The site on this target, a thiol reductase thioredoxin from Paenibacillus, posed a mixed chemical problem. Acidic side chains lay beside nonpolar ones on a short helix and its flanking loops, along with a stretch of exposed backbone. A nanobody binding there had to cover the nonpolar surface while finding partners for the polar groups it shielded from water. All structures and binding effects described here were predicted by computation, and none was measured in a laboratory.

Target sequence: MKKLSSASEFEREIQGDQTAVVKFYADWCPDCKRLDQHFGQIISEYPTFNFYDVNVEELVDVAEGQDVRGIPSLLVFRNGQKVAHLHSANLKTPQQARDFLNTL

Starting nanobody sequence: QVQLQESGGGLVQPGGSLRLSCAASGSNDRILAMGWYRQAPGKQREQVATIYLNGTTTYADSVKGRFTISRDNAKNTVYLQMNSLKPEDTAVYYCNAYVLTPGGRLERSWGQGTQVTVSS

Co-folded model of the target and the binder:
Amino acid sequence: MKKLSSASEFEREIQGDQTAVVKFYADWCPDCKRLDQHFGQIISEYPTFNFYDVNVEELVDVAEGQDVRGIPSLLVFRNGQKVAHLHSANLKTPQQARDFLNTL
Amino acid sequence: QVQLQESGGGLVQPGGSLRLSCAASGSNDRILAMGWYRQAPGKQREQVATIYLNGTTTYADSVKGRFTISRDNAKNTVYLQMNSLKPEDTAVYYCNAYVLTPGGRLERSWGQGTQVTVSS
């Protein structure tokens, strides 16, 4: 999983035809930390997806521009287009992440 | 809930200057961005300037080179320095903030607005 450190890097990494899954988080967020305990295993289950992190406090303009309204959130891109968005209200357990990713 | 208090609006002649202030208070929310929108009579509210937590700024094309947004982190206050004012800058100017709540929600808060009038 790669942490994106600039808006330019974000824009570049979402342009490919491979599915890009971007997790939006903050360092202090308890729900984000709980998800992180399981996310390494989740990543291994989807080897054809590219996984990225965005810290919402670092890349505020990206979070705002993508309509991120809670953390953690999973946003999915193909060819520069957002094709799916899992809001934080529906991302409380690792199984909710798997269920979402299985729809892609 | 973050509270936003604007000040500094008023009447000014074309070519003049004003400085708007917006103080944020009353919340444990993390302020990720603050900025200014404006709404003229009969028009939609439009973005004017934003300053982000990382120091990045954005401006509407119509104000670039004339307006400058800045921040005083010690006071949780942002400023809009408005130079070379034109009659078309006449509007109600609204402060806004993009905040991250302790519960992990990302929300936008608005001030009540301050009138700027540019007229002979």
């Amino acid at each position: 999983m790669k942490k994106l450190s600039s808006a330019s890097e974000f824009e570049r990494e979402i342009q490919g035809d491979q599915t890009a899954v971007v997790k939006f988080y903050a360092d202090w967020c308890p729900d984000c930390k709980r998800l992180d305990q399981h996310f390494g295993q989740i990543i291994s289950e989807y080897p054809t997806f590219n996984f990225y992190d965005v810290n919402v406090e670092e890349l505020v303009d990206v979070a705002e521009g993508q309509d991120v309204r809670g953390i953690p959130s999973l946003l999915v891109f193909r060819n520069g287009q957002k094709v799916a968005h899992l809001h934080s209200a529906n991302l409380k357990t690792p199984q909710q992440a798997r269920d979402f990713l299985n729809t892609l | 809930q973050v509270q936003l208090q604007e000040s500094g609006g008023g009447l000014v002649q074309p070519g003049g200057s004003l400085r708007l202030s917006c103080a944020a208070s009353g919340s444990n929310d993390r302020i990720l961005a603050m900025g200014w929108y404006r709404q003229a009579p009969g028009k939609q509210r439009e973005q004017v300037a934003t300053i982000y937590l990382n120091g990045t700024t954005t401006y509407a094309d119509s104000v670039k080179g004339r307006f400058t947004i800045s921040r005083d982190n010690a006071k949780n206050t942002v400023y809009l320095q408005m130079n070379s004012l034109k009659p078309e800058d006449t509007a109600v100017y609204y402060c806004n903030a993009y905040v991250l709540t302790p519960g992990g929600r990302l929300e936008r808060s608005w001030g009540q607005g301050t009138q700027v009038t540019v007229s002979s």

Residues are numbered sequentially along each chain, without an antibody numbering scheme. In the starting model, the binder's CDR1 placed R30 in a salt bridge with target E57, and L32 against target E57 and V60. In CDR2, Y52 rested on target V60 and D61 and hydrogen-bonded to target E64. CDR3 supplied the remaining contacts through Y98, L100, G104, L106 and R108.

## Step 1: position 103

The first mutation was G to S at position 103, a CDR3 residue with no lasting contact with the target. It was predicted to be tolerated, and the starting design stayed in place. The serine found no steady partner either, although binder R108 now also leaned against target E64. There was probably room for a small side chain here, with little for it to do.

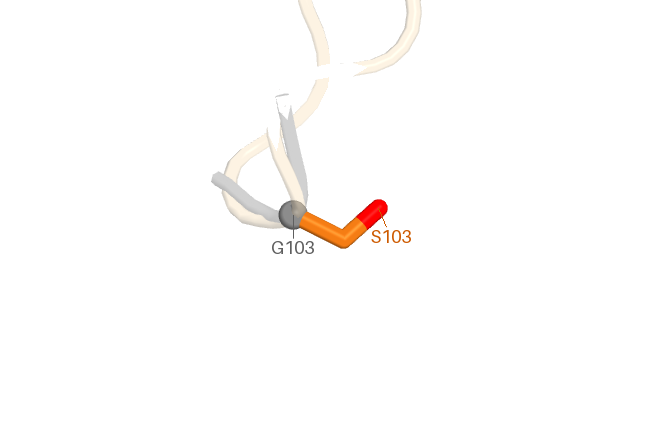
G to S at position 103, with no target residue near enough to draw; in the close-ups, old side chains are gray, new ones orange and target residues blue. Throughout, dashed lines are the polar contacts of just the one model drawn; the discussion ignores those that don't recur across predictions.

## Step 2: positions 98 and 100

Two CDR3 mutations came together, Y to H at position 98 and L to Y at position 100. Binder Y98 had lain across target V60 and E64 and hydrogen-bonded to the backbone of target V68, while L100 had touched target W28 and I71. The variant was expected to be a weaker binder and was set aside.

H98 kept the packing but hydrogen-bonded to target E64 instead, and binder Y52 switched its hydrogen bond from target E64 to D61. Y100 met the same residues as the leucine, while binder R30 reached target W28 and binder L106 reached target V56. The rearranged hydrogen bonds or the bulkier ring at 100 may have been costly, but the two could not be separated.

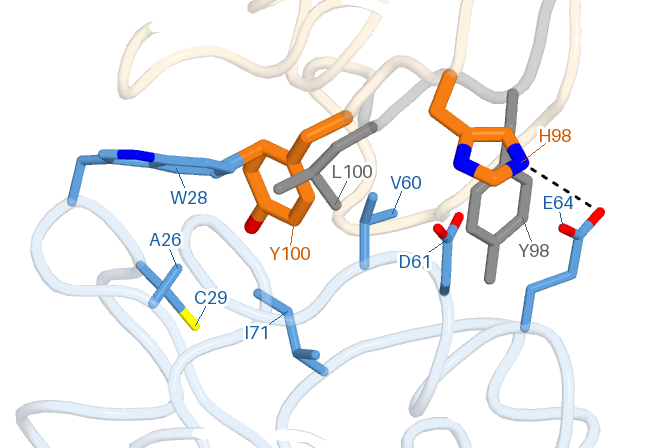
Y to H at position 98 and L to Y at position 100, with target W28, V60, E64 and I71 among the residues drawn.

## Step 3: position 105

Binder R105 in CDR3, which only grazed target R69 and G70, underwent the mutation R to E at position 105. Predicted binding was essentially unchanged, so the mutation was not kept. The glutamate remained just as peripheral. An acid near a target arginine might seem attractive, but no salt bridge appeared, perhaps because the side chain stayed mostly in water.

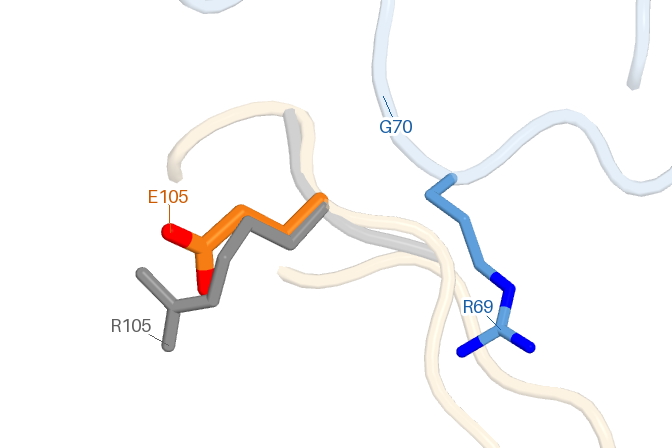
R to E at position 105, beside target R69 and G70.

## Step 4: position 100

The mutation L to I at position 100 altered the CDR3 side chain resting on target W28 and I71. It was predicted to be advantageous, and the variant became the best design so far. Isoleucine kept both partners, and binder L106 gained contact with target G70. The two side chains are equally large and similarly nonpolar, so shape was the likely cause: isoleucine branches closer to the backbone, which may have improved the fit or steadied the loop.

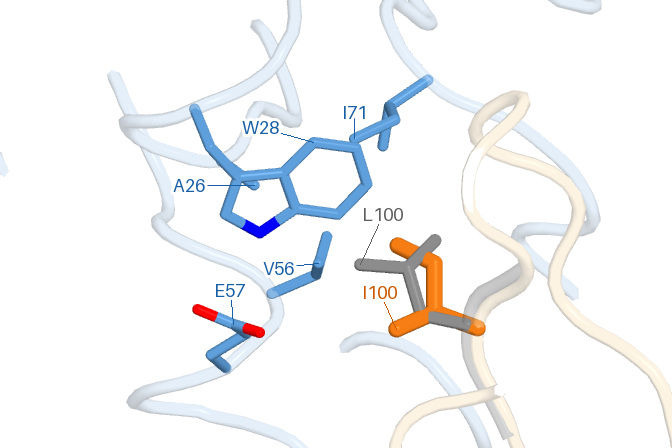
L to I at position 100, with target W28, V56 and I71 among its neighbors.

## Step 5: positions 98 and 101

This step combined Y to V at position 98 with T to S at position 101, both in CDR3. The tyrosine had covered target V60 and E64 and bonded to the backbone of target V68; the threonine had merely brushed target W28. A stronger binder was expected, and both mutations joined I100 in the best design so far.

V98 touched only target V60, and S101 stayed at the fringe of target W28. Binder Y52 gained a hydrogen bond to target D61, while binder L106 lost contact with target V68. The tyrosine's hydrogen bond was evidently dispensable in this combination. A compact nonpolar residue may have let the surfaces settle together more easily, though neither mutation was tested alone.

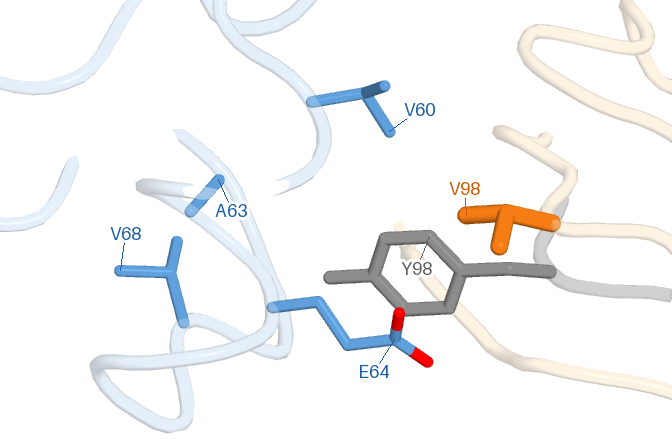
Y to V at position 98, facing target V60, A63, E64 and V68.

## Step 6: position 106

Next came L to Y at position 106 in CDR3. The leucine had nestled against target V56, R69 and G70, with a backbone-to-backbone hydrogen bond to R69. This mutation was predicted to be severely damaging and was dropped. The variant could not be placed on the target with confidence, leaving its contacts unknown. Plausibly, a long, rigid ring did not fit where the leucine had, and disturbed the backbone pairing.

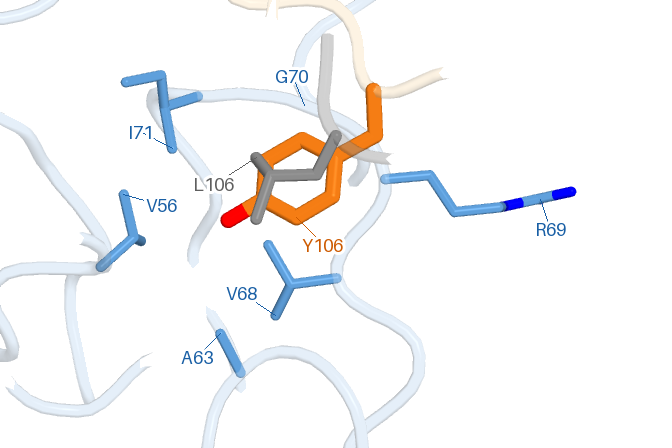
L to Y at position 106, near target V56, V68, R69, G70 and I71.

## Step 7: positions 101 and 105

The mutations S to K at position 101 and R to Q at position 105 changed two marginal CDR3 residues, the first skimming target W28 and the second target R69 and G70. The pair was expected to give a much weaker binder and was rejected. Both new side chains remained marginal, so the contacts did not explain the loss. The earlier tolerance of glutamate at 105 cast some suspicion on the lysine, without establishing it as the cause.

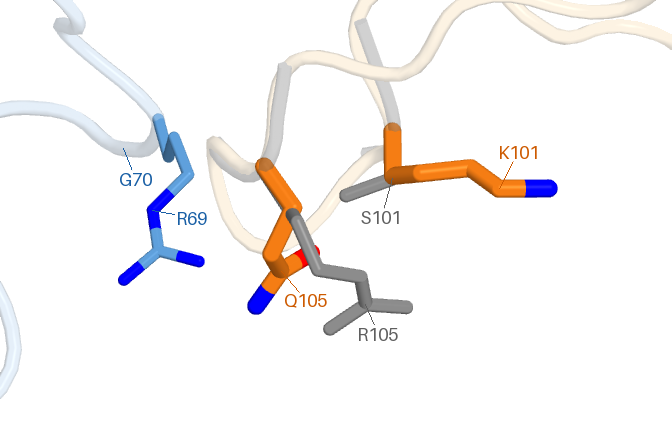
R to Q at position 105 and S to K at position 101, with target R69 and G70.

## Step 8: position 53

In CDR2, L to N at position 53 replaced a residue in only glancing contact with target E57. The change was predicted to be damaging and was not adopted. Asparagine made no closer contact, although binder R30 picked up target W28. The contacts offered no clear reason, but the leucine may have supported neighboring binder residues in a way that a polar amide could not.

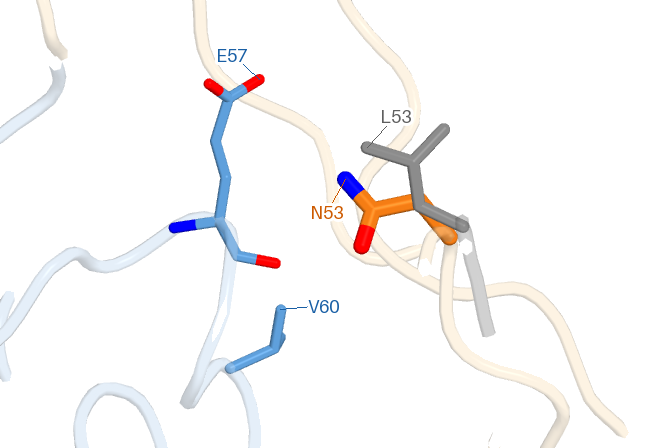
L to N at position 53, near target E57 and V60.

## Step 9: position 104

Binder G104 in CDR3 formed a backbone-to-backbone hydrogen bond with target I71. With G to M at position 104, the design was expected to be a far weaker binder, so the glycine stayed. Methionine preserved the hydrogen bond and added packing against target W28, C29 and I71, while binder R30 also met target W28. Glycine can adopt backbone angles and fit spaces that other residues cannot, so the extra contact may have come with strain.

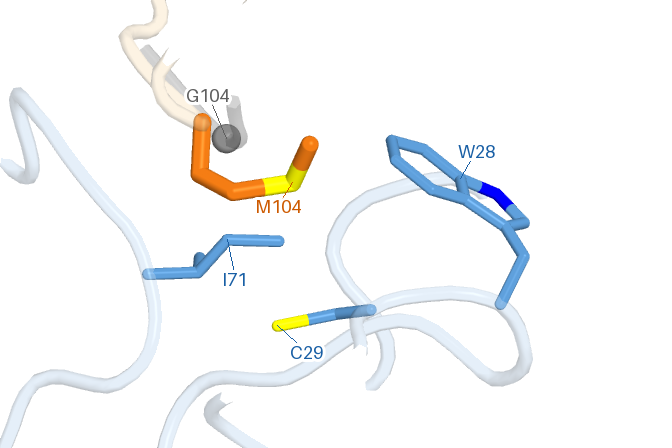
G to M at position 104, against target W28, C29 and I71.

## Step 10: position 104

The same glycine, paired with the backbone of target I71, was changed by G to Y at position 104. The predicted damage was large, and the mutation was discarded. The ring spread over target W28, C29, P30 and I71, and the hydrogen bond survived. As with methionine, covering more of the target apparently could not repay the loss of glycine's small size or flexibility.

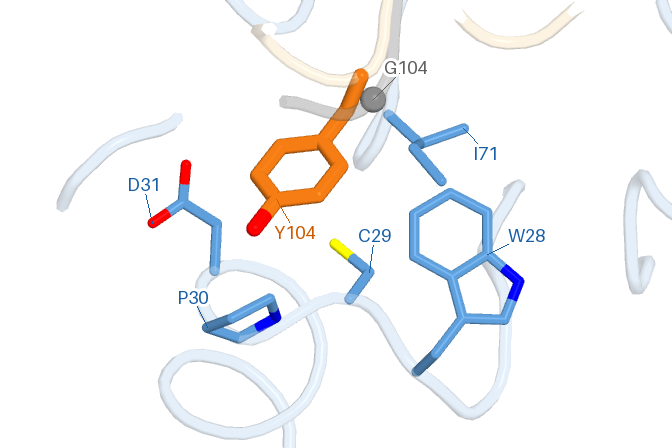
G to Y at position 104, with target W28, C29, P30, D31 and I71.

## Step 11: positions 104 and 105

Here G to K at position 104 was coupled with R to Y at position 105. The glycine had bonded to the backbone of target I71, and the arginine had sat at the edge of target R69 and G70. Together they were predicted to be highly damaging, and neither was retained.

K104 lost the backbone hydrogen bond and only skirted target R69, G70, I71 and S88. Y105 lay against target R69 and H87, binder R30 touched target W28, and binder L106 left target G70. This suggested a displaced loop. Losing the glycine could have been enough, although the tyrosine's share was unknown.

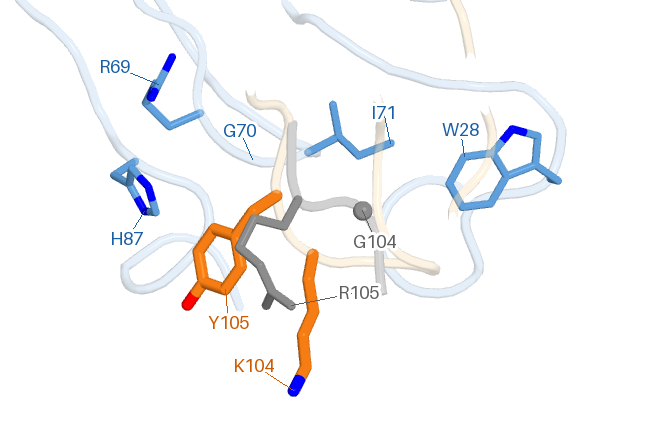
G to K at position 104 and R to Y at position 105, with target W28, R69, G70, I71 and H87.

## Step 12: position 104

The mutation G to L at position 104 put a branched side chain on the residue bonded to target I71. A much weaker binder was expected, and the best design so far was unchanged. Leucine kept the hydrogen bond and pressed against target W28, C29, D31 and I71, with binder R30 again reaching target W28. Flexible, aromatic and branched replacements had all fared poorly, pointing to a need for glycine itself.

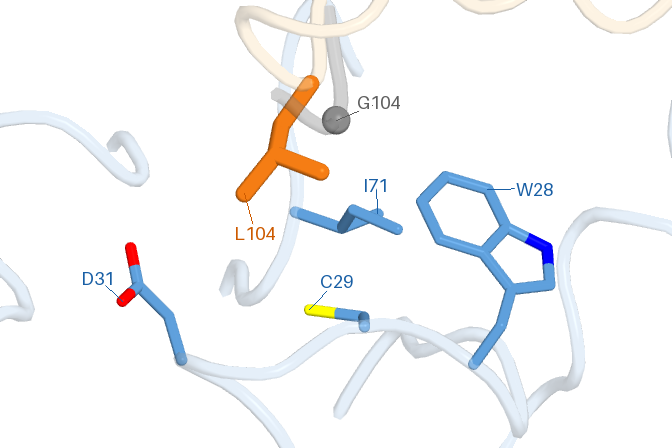
G to L at position 104, beside target W28, C29, D31 and I71.

## Step 13: position 32

In CDR1, L to I at position 32 changed the side chain lying on target E57 and V60. The swap was predicted to be tolerated but brought no clear gain, so leucine was kept. Isoleucine held the same partners, and binder R30 added contact with target W28. Unlike position 100, this spot seemed indifferent to where the side chain branched.

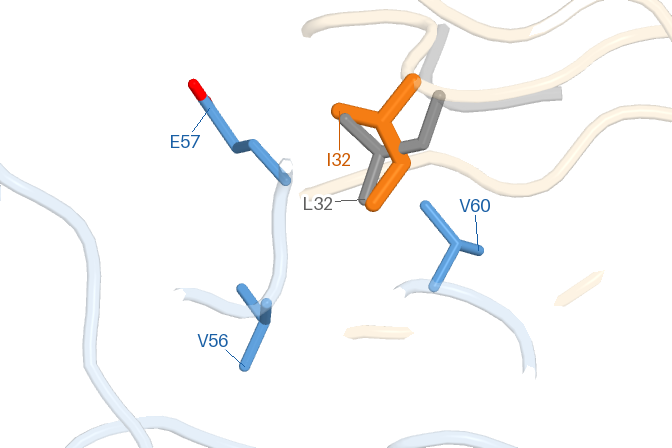
L to I at position 32, near target V56, E57 and V60.

## Step 14: position 108

Binder R108 in CDR3 formed a salt bridge with target E64. The mutation R to L at position 108 was predicted to be very damaging and was not carried forward. No reliable bound arrangement emerged, so the leucine's contacts could not be read. Leucine can offer a carboxylate neither charge nor hydrogen bonds, making the lost salt bridge the likely cause.

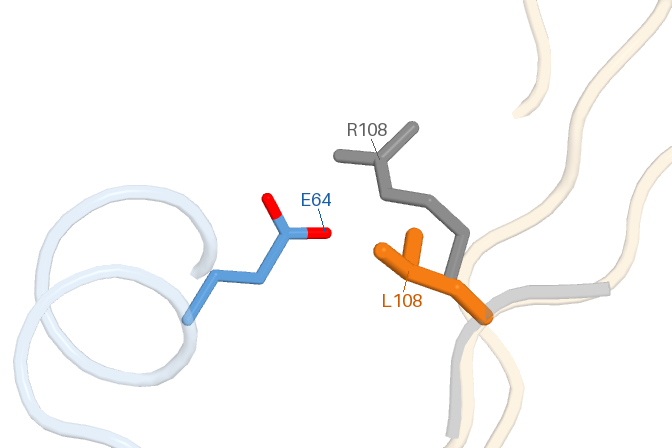
R to L at position 108, opposite target E64.

## Step 15: position 102

The mutation P to I at position 102 replaced a CDR3 proline that lightly touched target W28. It was expected to give a weaker binder, and the proline remained. Isoleucine touched target W28 just as lightly. With the contacts unchanged, one possibility was that proline's ring had helped hold the loop in shape.

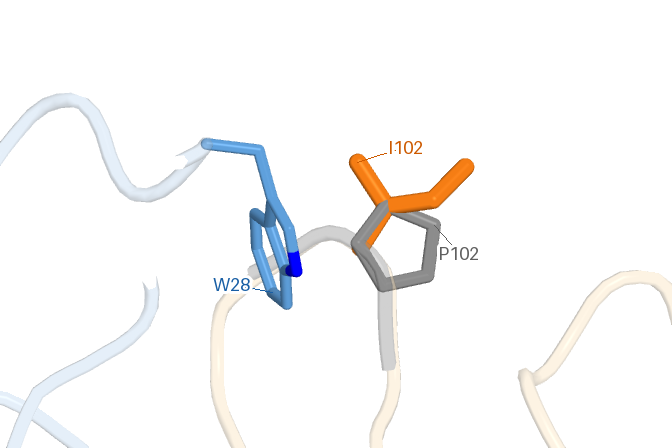
P to I at position 102, next to target W28.

## Step 16: position 33

In CDR1, A to S at position 33 added a hydroxyl to a residue only faintly in contact with target V60. This was predicted to be advantageous, and the variant became the best design so far. Serine stayed at the margin of target V60 and made no new bond to the target. The contacts left the gain unexplained, though an effect within the binder was possible.

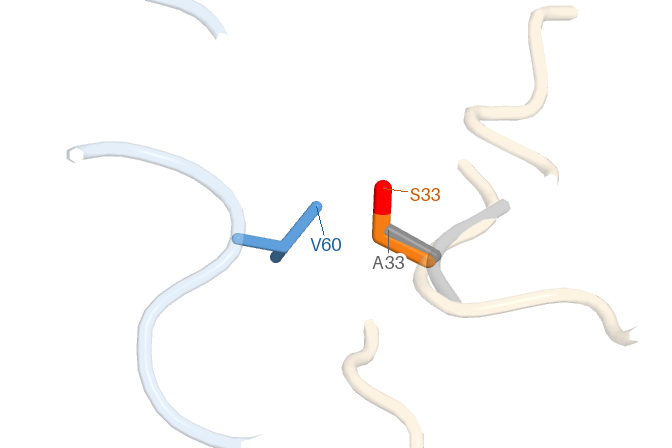
A to S at position 33, near target V60.

## The resulting design

The best design overall carried S33, V98, I100 and S101. It was expected to be a much stronger binder than the starting nanobody, and its interface was modelled with confidence.

Final nanobody sequence: QVQLQESGGGLVQPGGSLRLSCAASGSNDRILSMGWYRQAPGKQREQVATIYLNGTTTYADSVKGRFTISRDNAKNTVYLQMNSLKPEDTAVYYCNAVVISPGGRLERSWGQGTQVTVSS

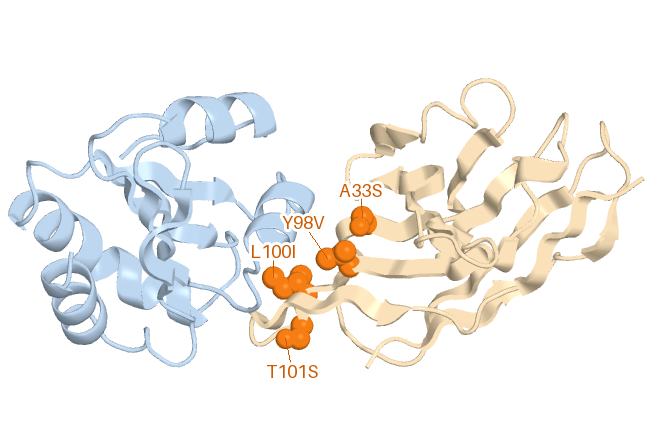
The whole final complex, with the target pale blue, the binder pale orange and the side chains that differ from the start as orange spheres.

The predictions favored a binder that paired its CDR3 backbone with target I71 and R69, through glycine at 104 and leucine at 106. Around that pairing they favored aliphatic side chains of modest size: isoleucine at 100 on target W28 and I71, leucine or isoleucine at 32 on target V60, and valine at 98, also on V60, which was tested only alongside serine at 101. The target's acids were met by binder R108 at E64, R30 at E57 and Y52 at D61, although of these only R108 was probed by mutation. Toward the edges, the predictions preferred serine at 33, leucine at 53 and proline at 102, while serine at 103 and glutamate at 105 made little difference.

The changes to avoid, by these predictions, were a bulky side chain at 104, tyrosine at 106 and loss of the positive charge at 108, as well as H98 combined with Y100 and K101 combined with Q105. Extra contact alone was a poor guide to predicted binding, which appeared to depend more on preserving the shape and fit of CDR3.